The target is a VOC family protein from Bacillales.

Target sequence: MSRVVHFEIEAKDPEKKMAFYKDVFGWEFQEMMEGYWSVITGPAEDEGIDGGIMKAASEDAVRTINTIKVENLDEYLGKVEQAGGKVTSEKMDIPEVGVFAYCEDIDGLSFGVIEFTAIA

Starting binder sequence: QKEKIKEEIKEFLKEFFRKLYKLAKEKGKKVGRKIFSKSMAKLIRKFPPKDRRYIFFAVPFIIRKVDALLDGDDDDEEYLRRLLR

The two are predicted to dock like this:
Amino acid sequence: MSRVVHFEIEAKDPEKKMAFYKDVFGWEFQEMMEGYWSVITGPAEDEGIDGGIMKAASEDAVRTINTIKVENLDEYLGKVEQAGGKVTSEKMDIPEVGVFAYCEDIDGLSFGVIEFTAIA
Amino acid sequence: QKEKIKEEIKEFLKEFFRKLYKLAKEKGKKVGRKIFSKSMAKLIRKFPPKDRRYIFFAVPFIIRKVDALLDGDDDDEEYLRRLLR
Repeated sequence: MSRVVHFEIEAKDPEKKMAFYKDVFGWEFQEMMEGYWSVITGPAEDEGIDGGIMKAASEDAVRTINTIKVENLDEYLGKVEQAGGKVTSEKMDIPEVGVFAYCEDIDGLSFGVIEFTAIA
Repeated sequence: QKEKIKEEIKEFLKEFFRKLYKLAKEKGKKVGRKIFSKSMAKLIRKFPPKDRRYIFFAVPFIIRKVDALLDGDDDDEEYLRRLLR
């Protein structure tokens, strides 16, 4: 089974968006790179997932992008295409973590797929 | 040129990982991240905006891997020594 393990918010105004989620839900934010904030939605031991937030490329690109964990990236990229989706990026390495790619589903909704490196 | 940029991103992410781990181990996760952010976050500026999305994608997963290593025991010291070399 393949869970969603991360979400990314692309926001028109990240500062205003962060203030909203902090006020309503108590989320915490830390800028880790210029223009990108990590999003902590609760204590690590609680159920749930954490995410990120950054500025949307345009006002029409406000969205949430989910990232799905898989056991084998190449296998699942093949399954995505066989089911009518698209692989929309090259495979990209994340040192010490794994490999990922961006995809689109049958309606063109963007999502990420990641395979984590097994510890040898 | 595309392959060169991908290699530069990969090397940047390796440095991101190493420096974050060292700071978080020395100062604790919260304080280490804050110091890291002040010293490292602006280095993203050397990449064109179109390439930054790959770095942003990677950041939270690197953070989680660092946290997991800090929460684990020391039974993988050869890996850590290689990583922090």

Every structure and binding outcome here is a computed prediction, with no experimental measurement behind it.

What happens with lysine in place of the binder's Phe56, which rests against the target's Met33, Tyr36 and Met54, and tyrosine in place of Ile62, which meets the target's Ile94? This variant is predicted to bind worse than the starting design. Lys56 keeps Tyr36 and Met54 but loses Met33, while Tyr62 adds contacts with the target's Pro95 and Val97. Putting a charge where a ring lay among nonpolar side chains may be the cost, though the replacements are not tested separately.

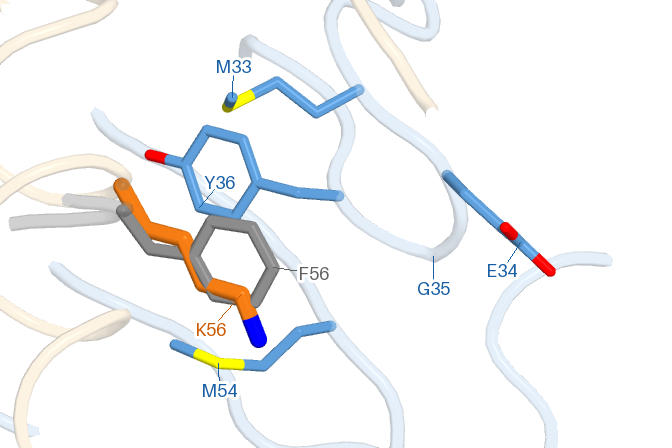
Lysine in place of Phe56 near the target's Met33, Tyr36 and Met54, with the old side chain gray, the new one orange and target residues blue. The close-ups each come from a single predicted structure, whose polar contacts are dashed; a bond that most other predictions lack is treated as absent in the text.

How does the starting design take asparagine in place of Ala41, threonine in place of Lys42 and leucine in place of Phe61? Ala41 meets the target's Met33 and Glu34, Lys42 grazes Glu34, and Phe61 sits among His6, Thr67, Ile114 and Phe116. Predicted binding is worse. Asn41 keeps its neighbors and Thr42 has no lasting partner, but Leu61 trades all four of the ring's contacts for Val97. Leucine may be too short to fill that pocket.

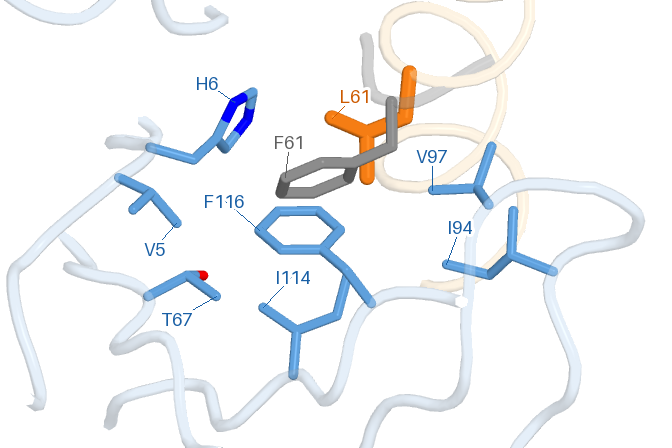
Leucine in place of Phe61, with the target's His6, Thr67, Val97, Ile114 and Phe116.

What about lysine in place of Phe17, leucine in place of Lys34 and valine in place of Ser37? On the target, Phe17 leans on Glu96, Lys34 brushes Gln30, and Ser37 hydrogen-bonds to the backbone of Glu31. The variant is predicted to bind far worse, and no reliable bound structure emerges. Losing an aromatic ring could disturb the binder's first helix, but there are no new contacts to check that against.

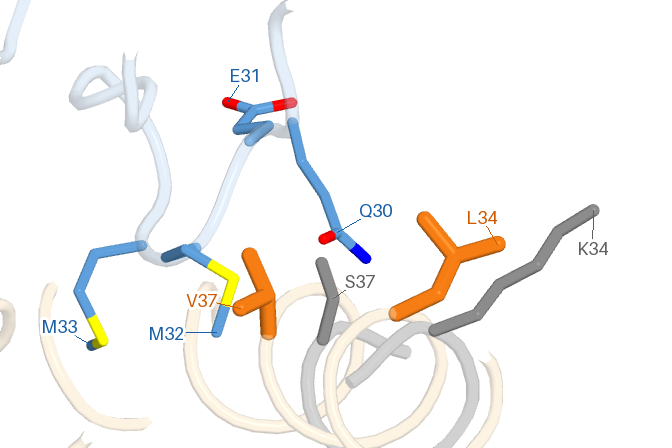
Valine in place of Ser37 and leucine in place of Lys34, overlaid on the earlier design's pose near the target's Gln30, Glu31 and Met32.

Suppose tryptophan goes in place of Lys10, lysine in place of Phe17 and methionine in place of Phe56? The old residues touch, respectively, the target's Pro95, its Glu96, and the patch of Met33, Tyr36 and Met54. Binding is predicted to be far worse, with the binder's placement uncertain. Lys17 is shared with the previous variant, which makes it a suspect without proving it responsible.

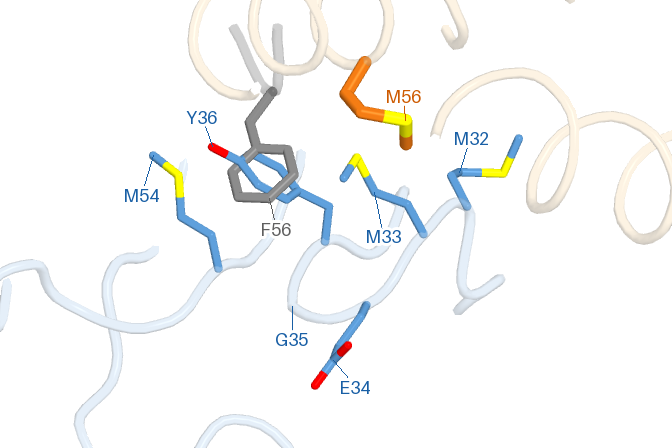
Methionine in place of Phe56, with the target's Met33, Tyr36 and Met54.

What comes of isoleucine in place of Leu13, histidine in place of Phe61 and isoleucine in place of Arg64? Leu13 lies against the target's Pro95, Phe61 occupies the pocket by Ile114 and Phe116, and Arg64 hydrogen-bonds to His6 and the backbones of Val5 and Asp50. This variant is predicted to bind far worse and has no trustworthy pose. Histidine is more polar than phenylalanine, and isoleucine cannot make arginine's side-chain hydrogen bonds, so either could contribute.

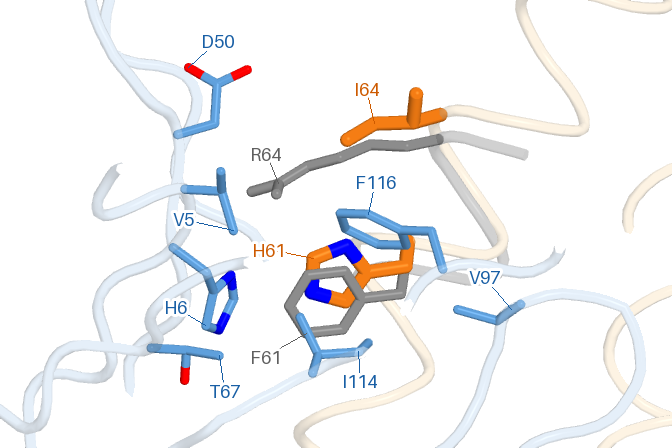
Histidine in place of Phe61 and isoleucine in place of Arg64, near the target's Val5, His6, Asp50, Ile114 and Phe116.

And alanine in place of Ser37 with lysine in place of Arg64, where the serine bonds to the target's Glu31 backbone and the arginine to Val5, His6 and Asp50? The pair is predicted to bind better, and both replacements carry forward in the best design so far. Ala37 settles against the target's Met32, while Lys64 only skims Val5. The contacts hardly explain the gain, since hydrogen bonds are lost. Alanine's preference for helices may help.

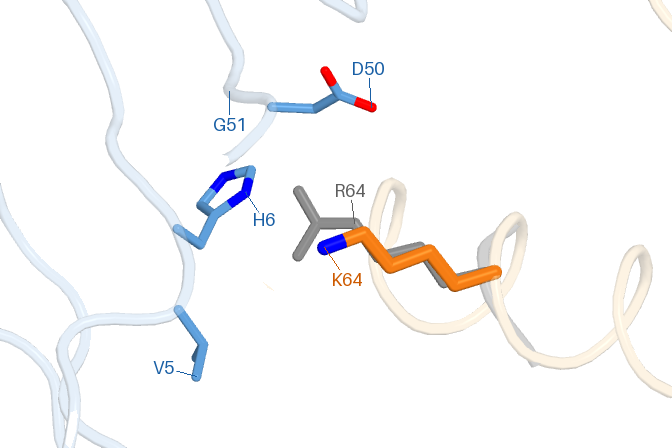
Lysine in place of Arg64, with the target's Val5, His6 and Asp50.

How does this new design fare with arginine in place of Lys2, leucine in place of Phe36 and isoleucine in place of Phe61? Lys2 just reaches the target's Glu90, Phe36 covers Met32, and Phe61 fills its pocket. It is predicted to bind far worse. Arg2 forms a salt bridge with Glu90, but Leu36 loses steady contact and Ile61, like leucine earlier, touches only Val97. An exposed salt bridge is probably poor compensation for the contacts of two rings.

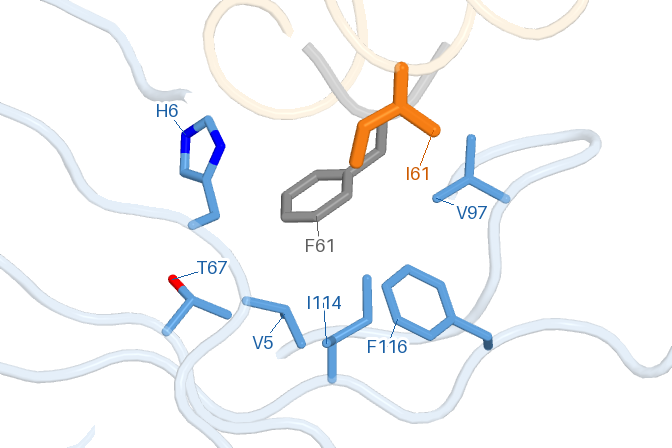
Isoleucine in place of Phe61, with the target's His6, Thr67, Val97, Ile114 and Phe116.

What is the effect of leucine in place of Ala41, beside the target's Met33 and Glu34, and leucine in place of Arg82, which has no regular target partner? The prediction is for worse binding. Leu41 keeps Met33 and the backbone hydrogen bond to Glu34 and adds Glu31, while Leu82 stays off the target. These contacts offer no clear reason for the decline.

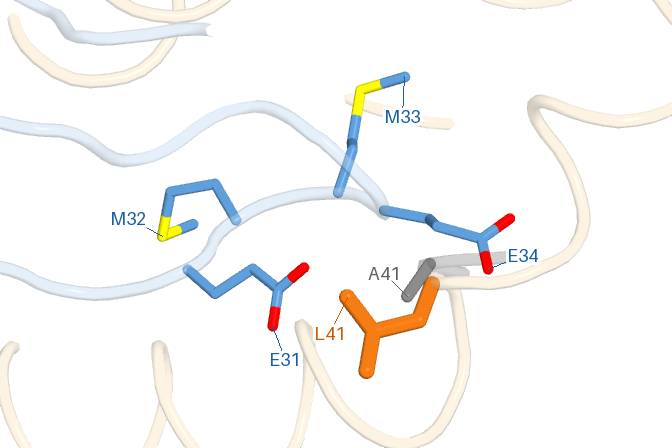
Leucine in place of Ala41, along the target's Glu31, Met32, Met33 and Glu34.

What if glycine stands in place of Ala41, and methionine in place of both Phe57 and Phe61? Ala41 touches the target's Met33 and Glu34, Phe57 spans Thr67, Ile94, Phe100 and Tyr102, and Phe61 holds the neighboring pocket. The variant is predicted to bind worse than the best design so far. Gly41 loses Met33, and Met57 retains only Phe100 and Tyr102. Met61 keeps all the ring's partners, so the cost may lie elsewhere, perhaps in glycine loosening the second helix.

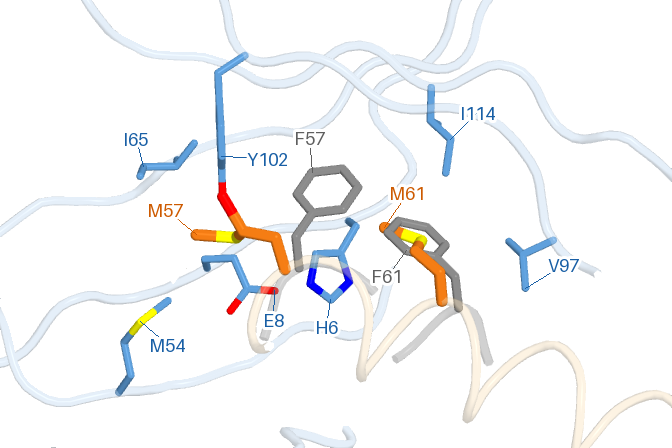
Methionine in place of Phe57 and Phe61, with the target's His6, Val97, Tyr102 and Ile114.

How about alanine in place of Arg33, which lies along the target's Met32, and glutamine in place of Tyr54, which touches Ser89, Met92, Phe100 and Tyr102? Predicted binding is far worse. Ala33 still meets Met32, and Gln54 keeps only Met92. Both side chains shrink and may cover less of the target, but this variant cannot show which matters.

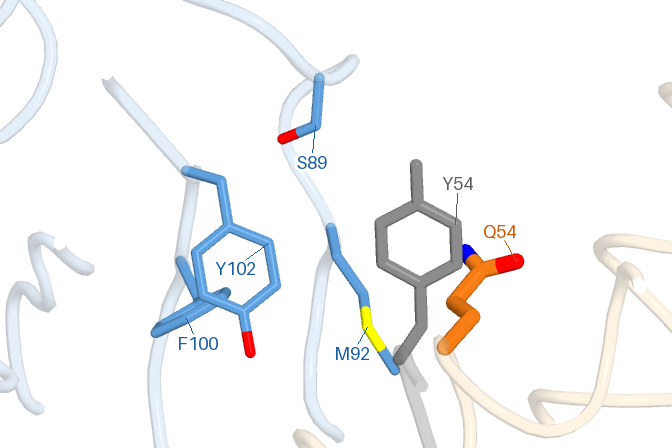
Glutamine in place of Tyr54, with the target's Ser89, Met92, Phe100 and Tyr102.

What follows from asparagine in place of Ala58, next to the target's Ile94, and phenylalanine in place of Ile63, next to its Met32? The variant is predicted to bind far worse, with no dependable arrangement of the two proteins. Both replacements add bulk on the binder's third helix, and one puts a polar group beside a nonpolar partner, so the helix may no longer sit properly.

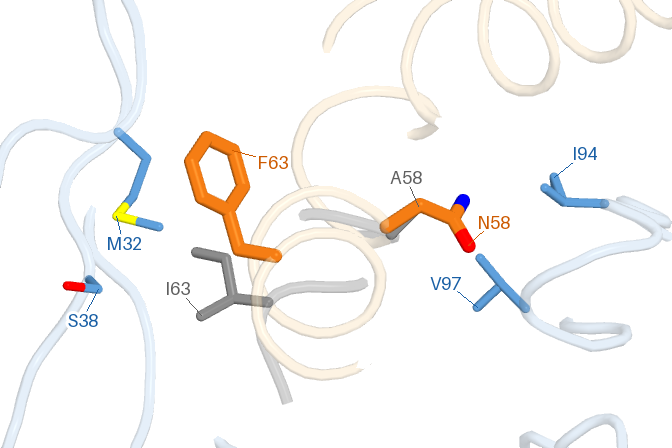
Asparagine in place of Ala58 and phenylalanine in place of Ile63, near the target's Met32 and Ile94.

Now, what of tyrosine in place of Phe36, glutamine in place of Tyr54 and valine in place of Phe57? Phe36 covers the target's Met32, while Tyr54 and Phe57 share the surface around Phe100 and Tyr102. This variant is predicted to bind better, and it becomes the best design so far, with all three replacements kept. The binder's Tyr36 stays on Met32, Gln54 touches Met92, and Val57 meets Met92, Phe100 and Tyr102. Elsewhere, the binder's Lys6 and Lys30 gain salt bridges with the target's Glu90 and Glu28. Shrinking positions 54 and 57 together may let the helix settle differently. Gln54 also appeared in a variant predicted to bind far worse, so its companions seem to matter.

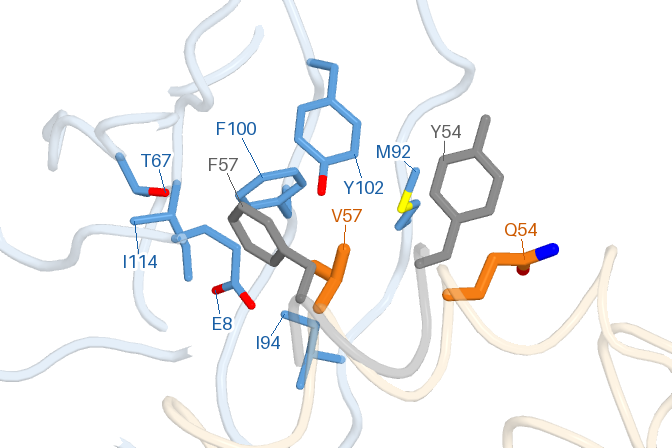
Valine in place of Phe57 and glutamine in place of Tyr54, with the target's Met92, Phe100 and Tyr102.

How does that design respond to phenylalanine in place of Ile44, asparagine in place of Phe56 and glycine in place of Pro60? Ile44 grazes the target's Met33 and Glu34, Phe56 contacts Met33, Gly35, Tyr36 and Met54, and Pro60 rests on His6 and Tyr36. It is predicted to bind worse. Phe44 reaches Met33, Asn56 hydrogen-bonds to Met33's backbone but loses Gly35 and Met54, and Gly60 scarcely meets the target. Reduced nonpolar coverage at position 56 is a plausible cause.

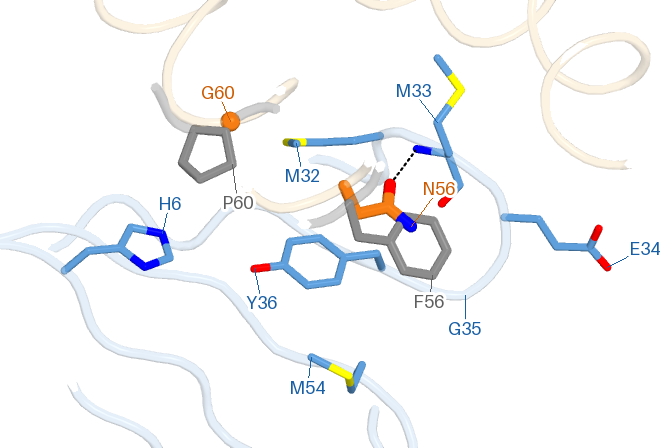
Asparagine in place of Phe56 and glycine in place of Pro60, with the target's His6, Met33, Tyr36 and Met54.

What happens with glutamate in place of Gln54, threonine in place of Ile63 and asparagine in place of Asp74, whose target partners are Met92, Met32 and Ile119, respectively? Binding is predicted to be far worse, and the complex cannot be modelled with confidence. Glutamate brings negative charge toward an already acidic target, and threonine offers Met32 less nonpolar surface. Either might be responsible.

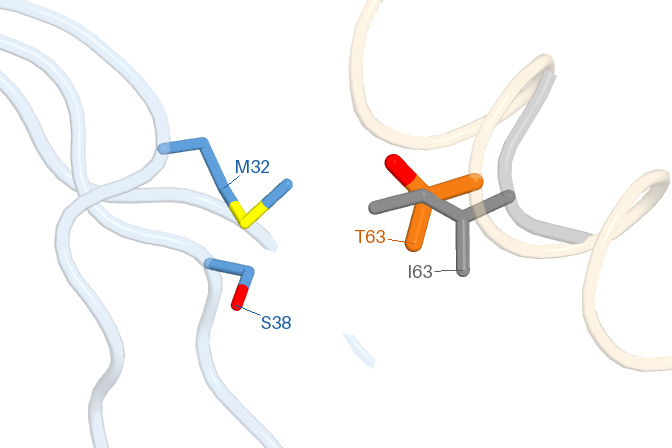
Threonine in place of Ile63, with the target's Met32 and Ser38.

And asparagine in place of Phe56, on the target's patch from Met33 to Tyr36 and Met54, with arginine in place of Tyr79, which hydrogen-bonds to the target's Glu96? This pair is predicted to bind worse. Arg79 makes a salt bridge with Glu96, but Asn56 touches only the target's Tyr36. The charge pair apparently does not make up for the lost ring contacts.

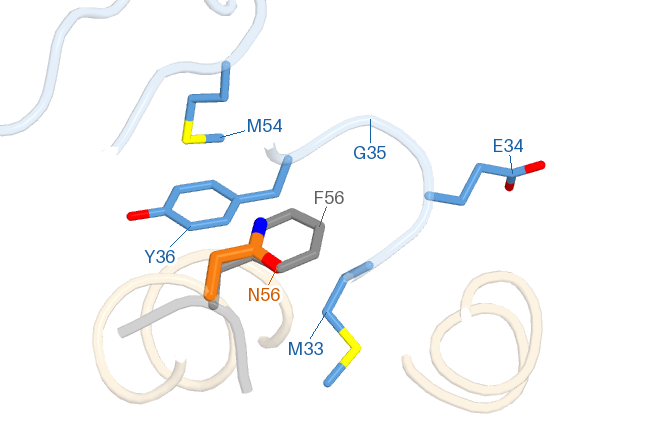
Asparagine in place of Phe56, near the target's Met33, Gly35, Tyr36 and Met54.

What about arginine in place of Lys6, arginine in place of Pro60 and leucine in place of Asp74? Lys6 pairs with the target's Glu90, Pro60 sits on His6 and Tyr36, and Asp74 touches Ile119. The outcome is worse predicted binding. Arg6 keeps the salt bridge, Arg60 hydrogen-bonds to His6, Ser38 and the Gly51 backbone, and Leu74 drifts off the target. The binder's Phe12 and Phe16 lose Met33, suggesting that the new bonds come with a poorer fit elsewhere.

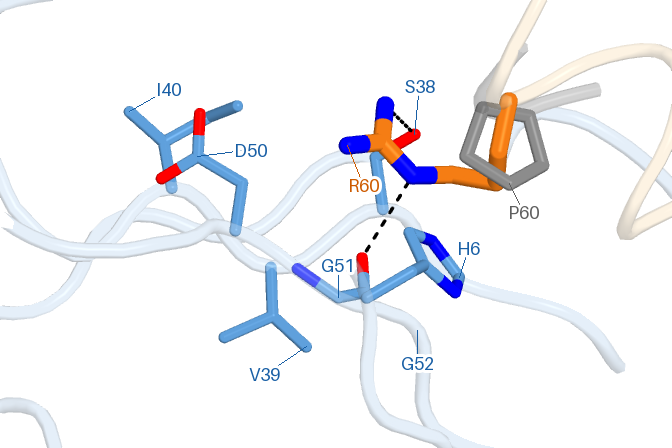
Arginine in place of Pro60, with the target's His6, Ser38 and Gly51.

What if phenylalanine in place of Ile44, at the fringe of the target's Met33 and Glu34, and asparagine in place of Phe56, on the Met33, Tyr36 and Met54 patch, come with Pro60 left intact? The variant is predicted to bind far worse. Phe44 meets Met33, and Asn56 retains only the target's Tyr36, again pointing to lost coverage. The same pair fared less badly with Gly60, perhaps because a more flexible helix let Asn56 reach Met33.

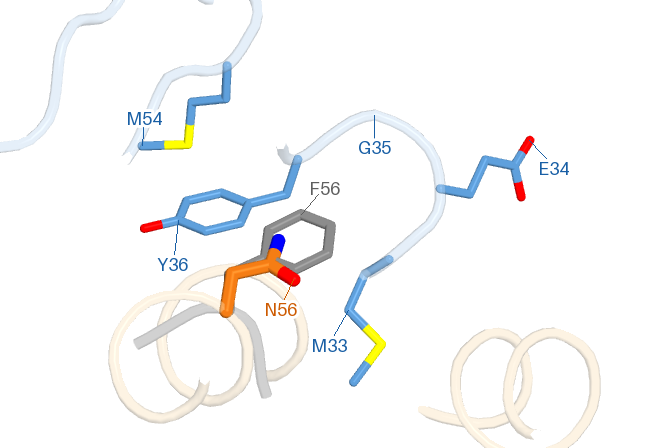
Asparagine in place of Phe56, with the target's Met33, Glu34, Tyr36 and Met54.

How does tyrosine in place of Phe16, which touches the target's Met32 and Met33, work alongside phenylalanine in place of Ile44, which brushes Met33 and Glu34? Together they are predicted to bind far worse. Both new rings contact Met33, but Tyr16 loses Met32. The binder's Tyr36 also leaves Met32, and its Ala41 leaves Met33, so added bulk may be displacing the second helix.

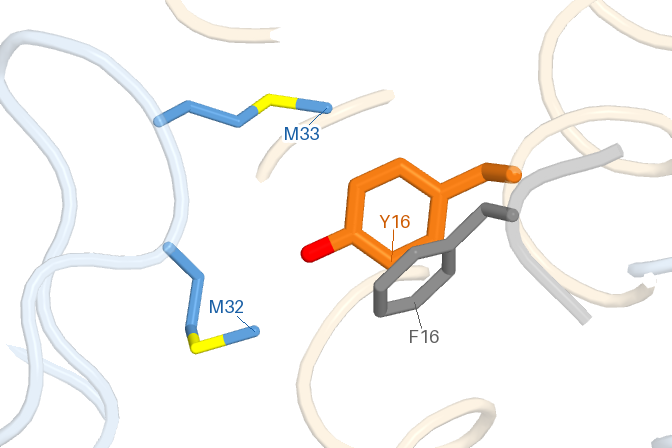
Tyrosine in place of Phe16, with the target's Met32 and Met33.

What comes of alanine in place of Leu13, against the target's Pro95, and lysine in place of Ile44, at the edge of Met33 and Glu34? This variant is predicted to bind far worse, and its position on the target is unresolved. Both replacements remove branched nonpolar side chains that may support the binder's own fold as well as the interface.

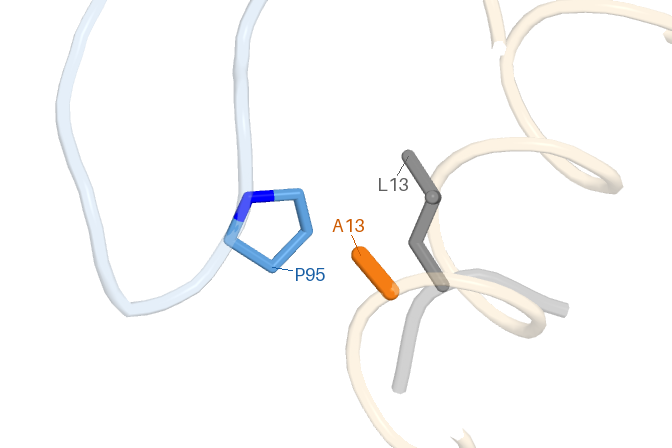
Alanine in place of Leu13, beside the target's Pro95.

The best design overall carries Tyr36, Ala37, Gln54, Val57 and Lys64. It is predicted to bind far better than the starting design, with a confidently modelled interface.

Final binder sequence: QKEKIKEEIKEFLKEFFRKLYKLAKEKGKKVGRKIYAKSMAKLIRKFPPKDRRQIFVAVPFIIKKVDALLDGDDDDEEYLRRLLR

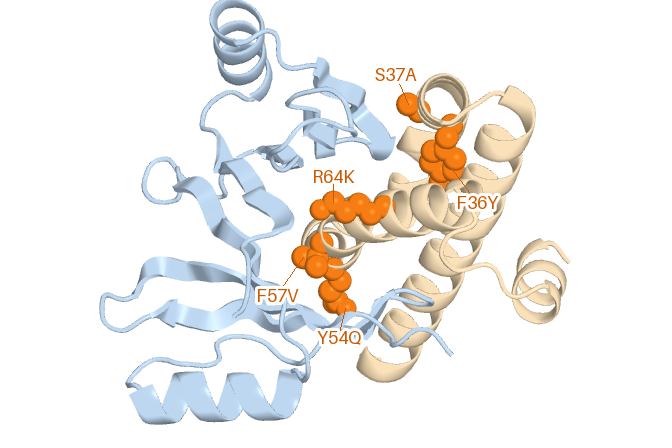
The whole final complex, with the target pale blue, the binder pale orange and side chains that differ from the start as orange spheres.

What, then, does this target want from a binder? The predictions favor a largely nonpolar third helix lying across the target's strands. The binder's Phe56 covers the target's Met33, Tyr36 and Met54, and its Phe61 fills the pocket by His6, Thr67, Ile114 and Phe116. Every variant replacing either ring is predicted to bind worse, though each carries other changes. Nearby, the predictions favor the smaller Gln54 and Val57 together over the target's Met92, Phe100 and Tyr102, with Ala58 kept against Ile94 and Pro60 against His6.

The target's Met32 and Met33 appear to want close nonpolar cover, supplied by the binder's Phe16, Tyr36, Ala41, Val59 and Ile63. The binder's Leu13 and Phe17 rest on the loop at Pro95 and Glu96, while its Lys6, Lys30 and Arg45 pair with the target's Glu90, Glu28 and Glu34. The predictions argue against polar side chains at positions 56, 58 and 63, extra bulk at 16, 41 and 44, and giving up an aromatic contact at 56 or 61 for a salt bridge elsewhere.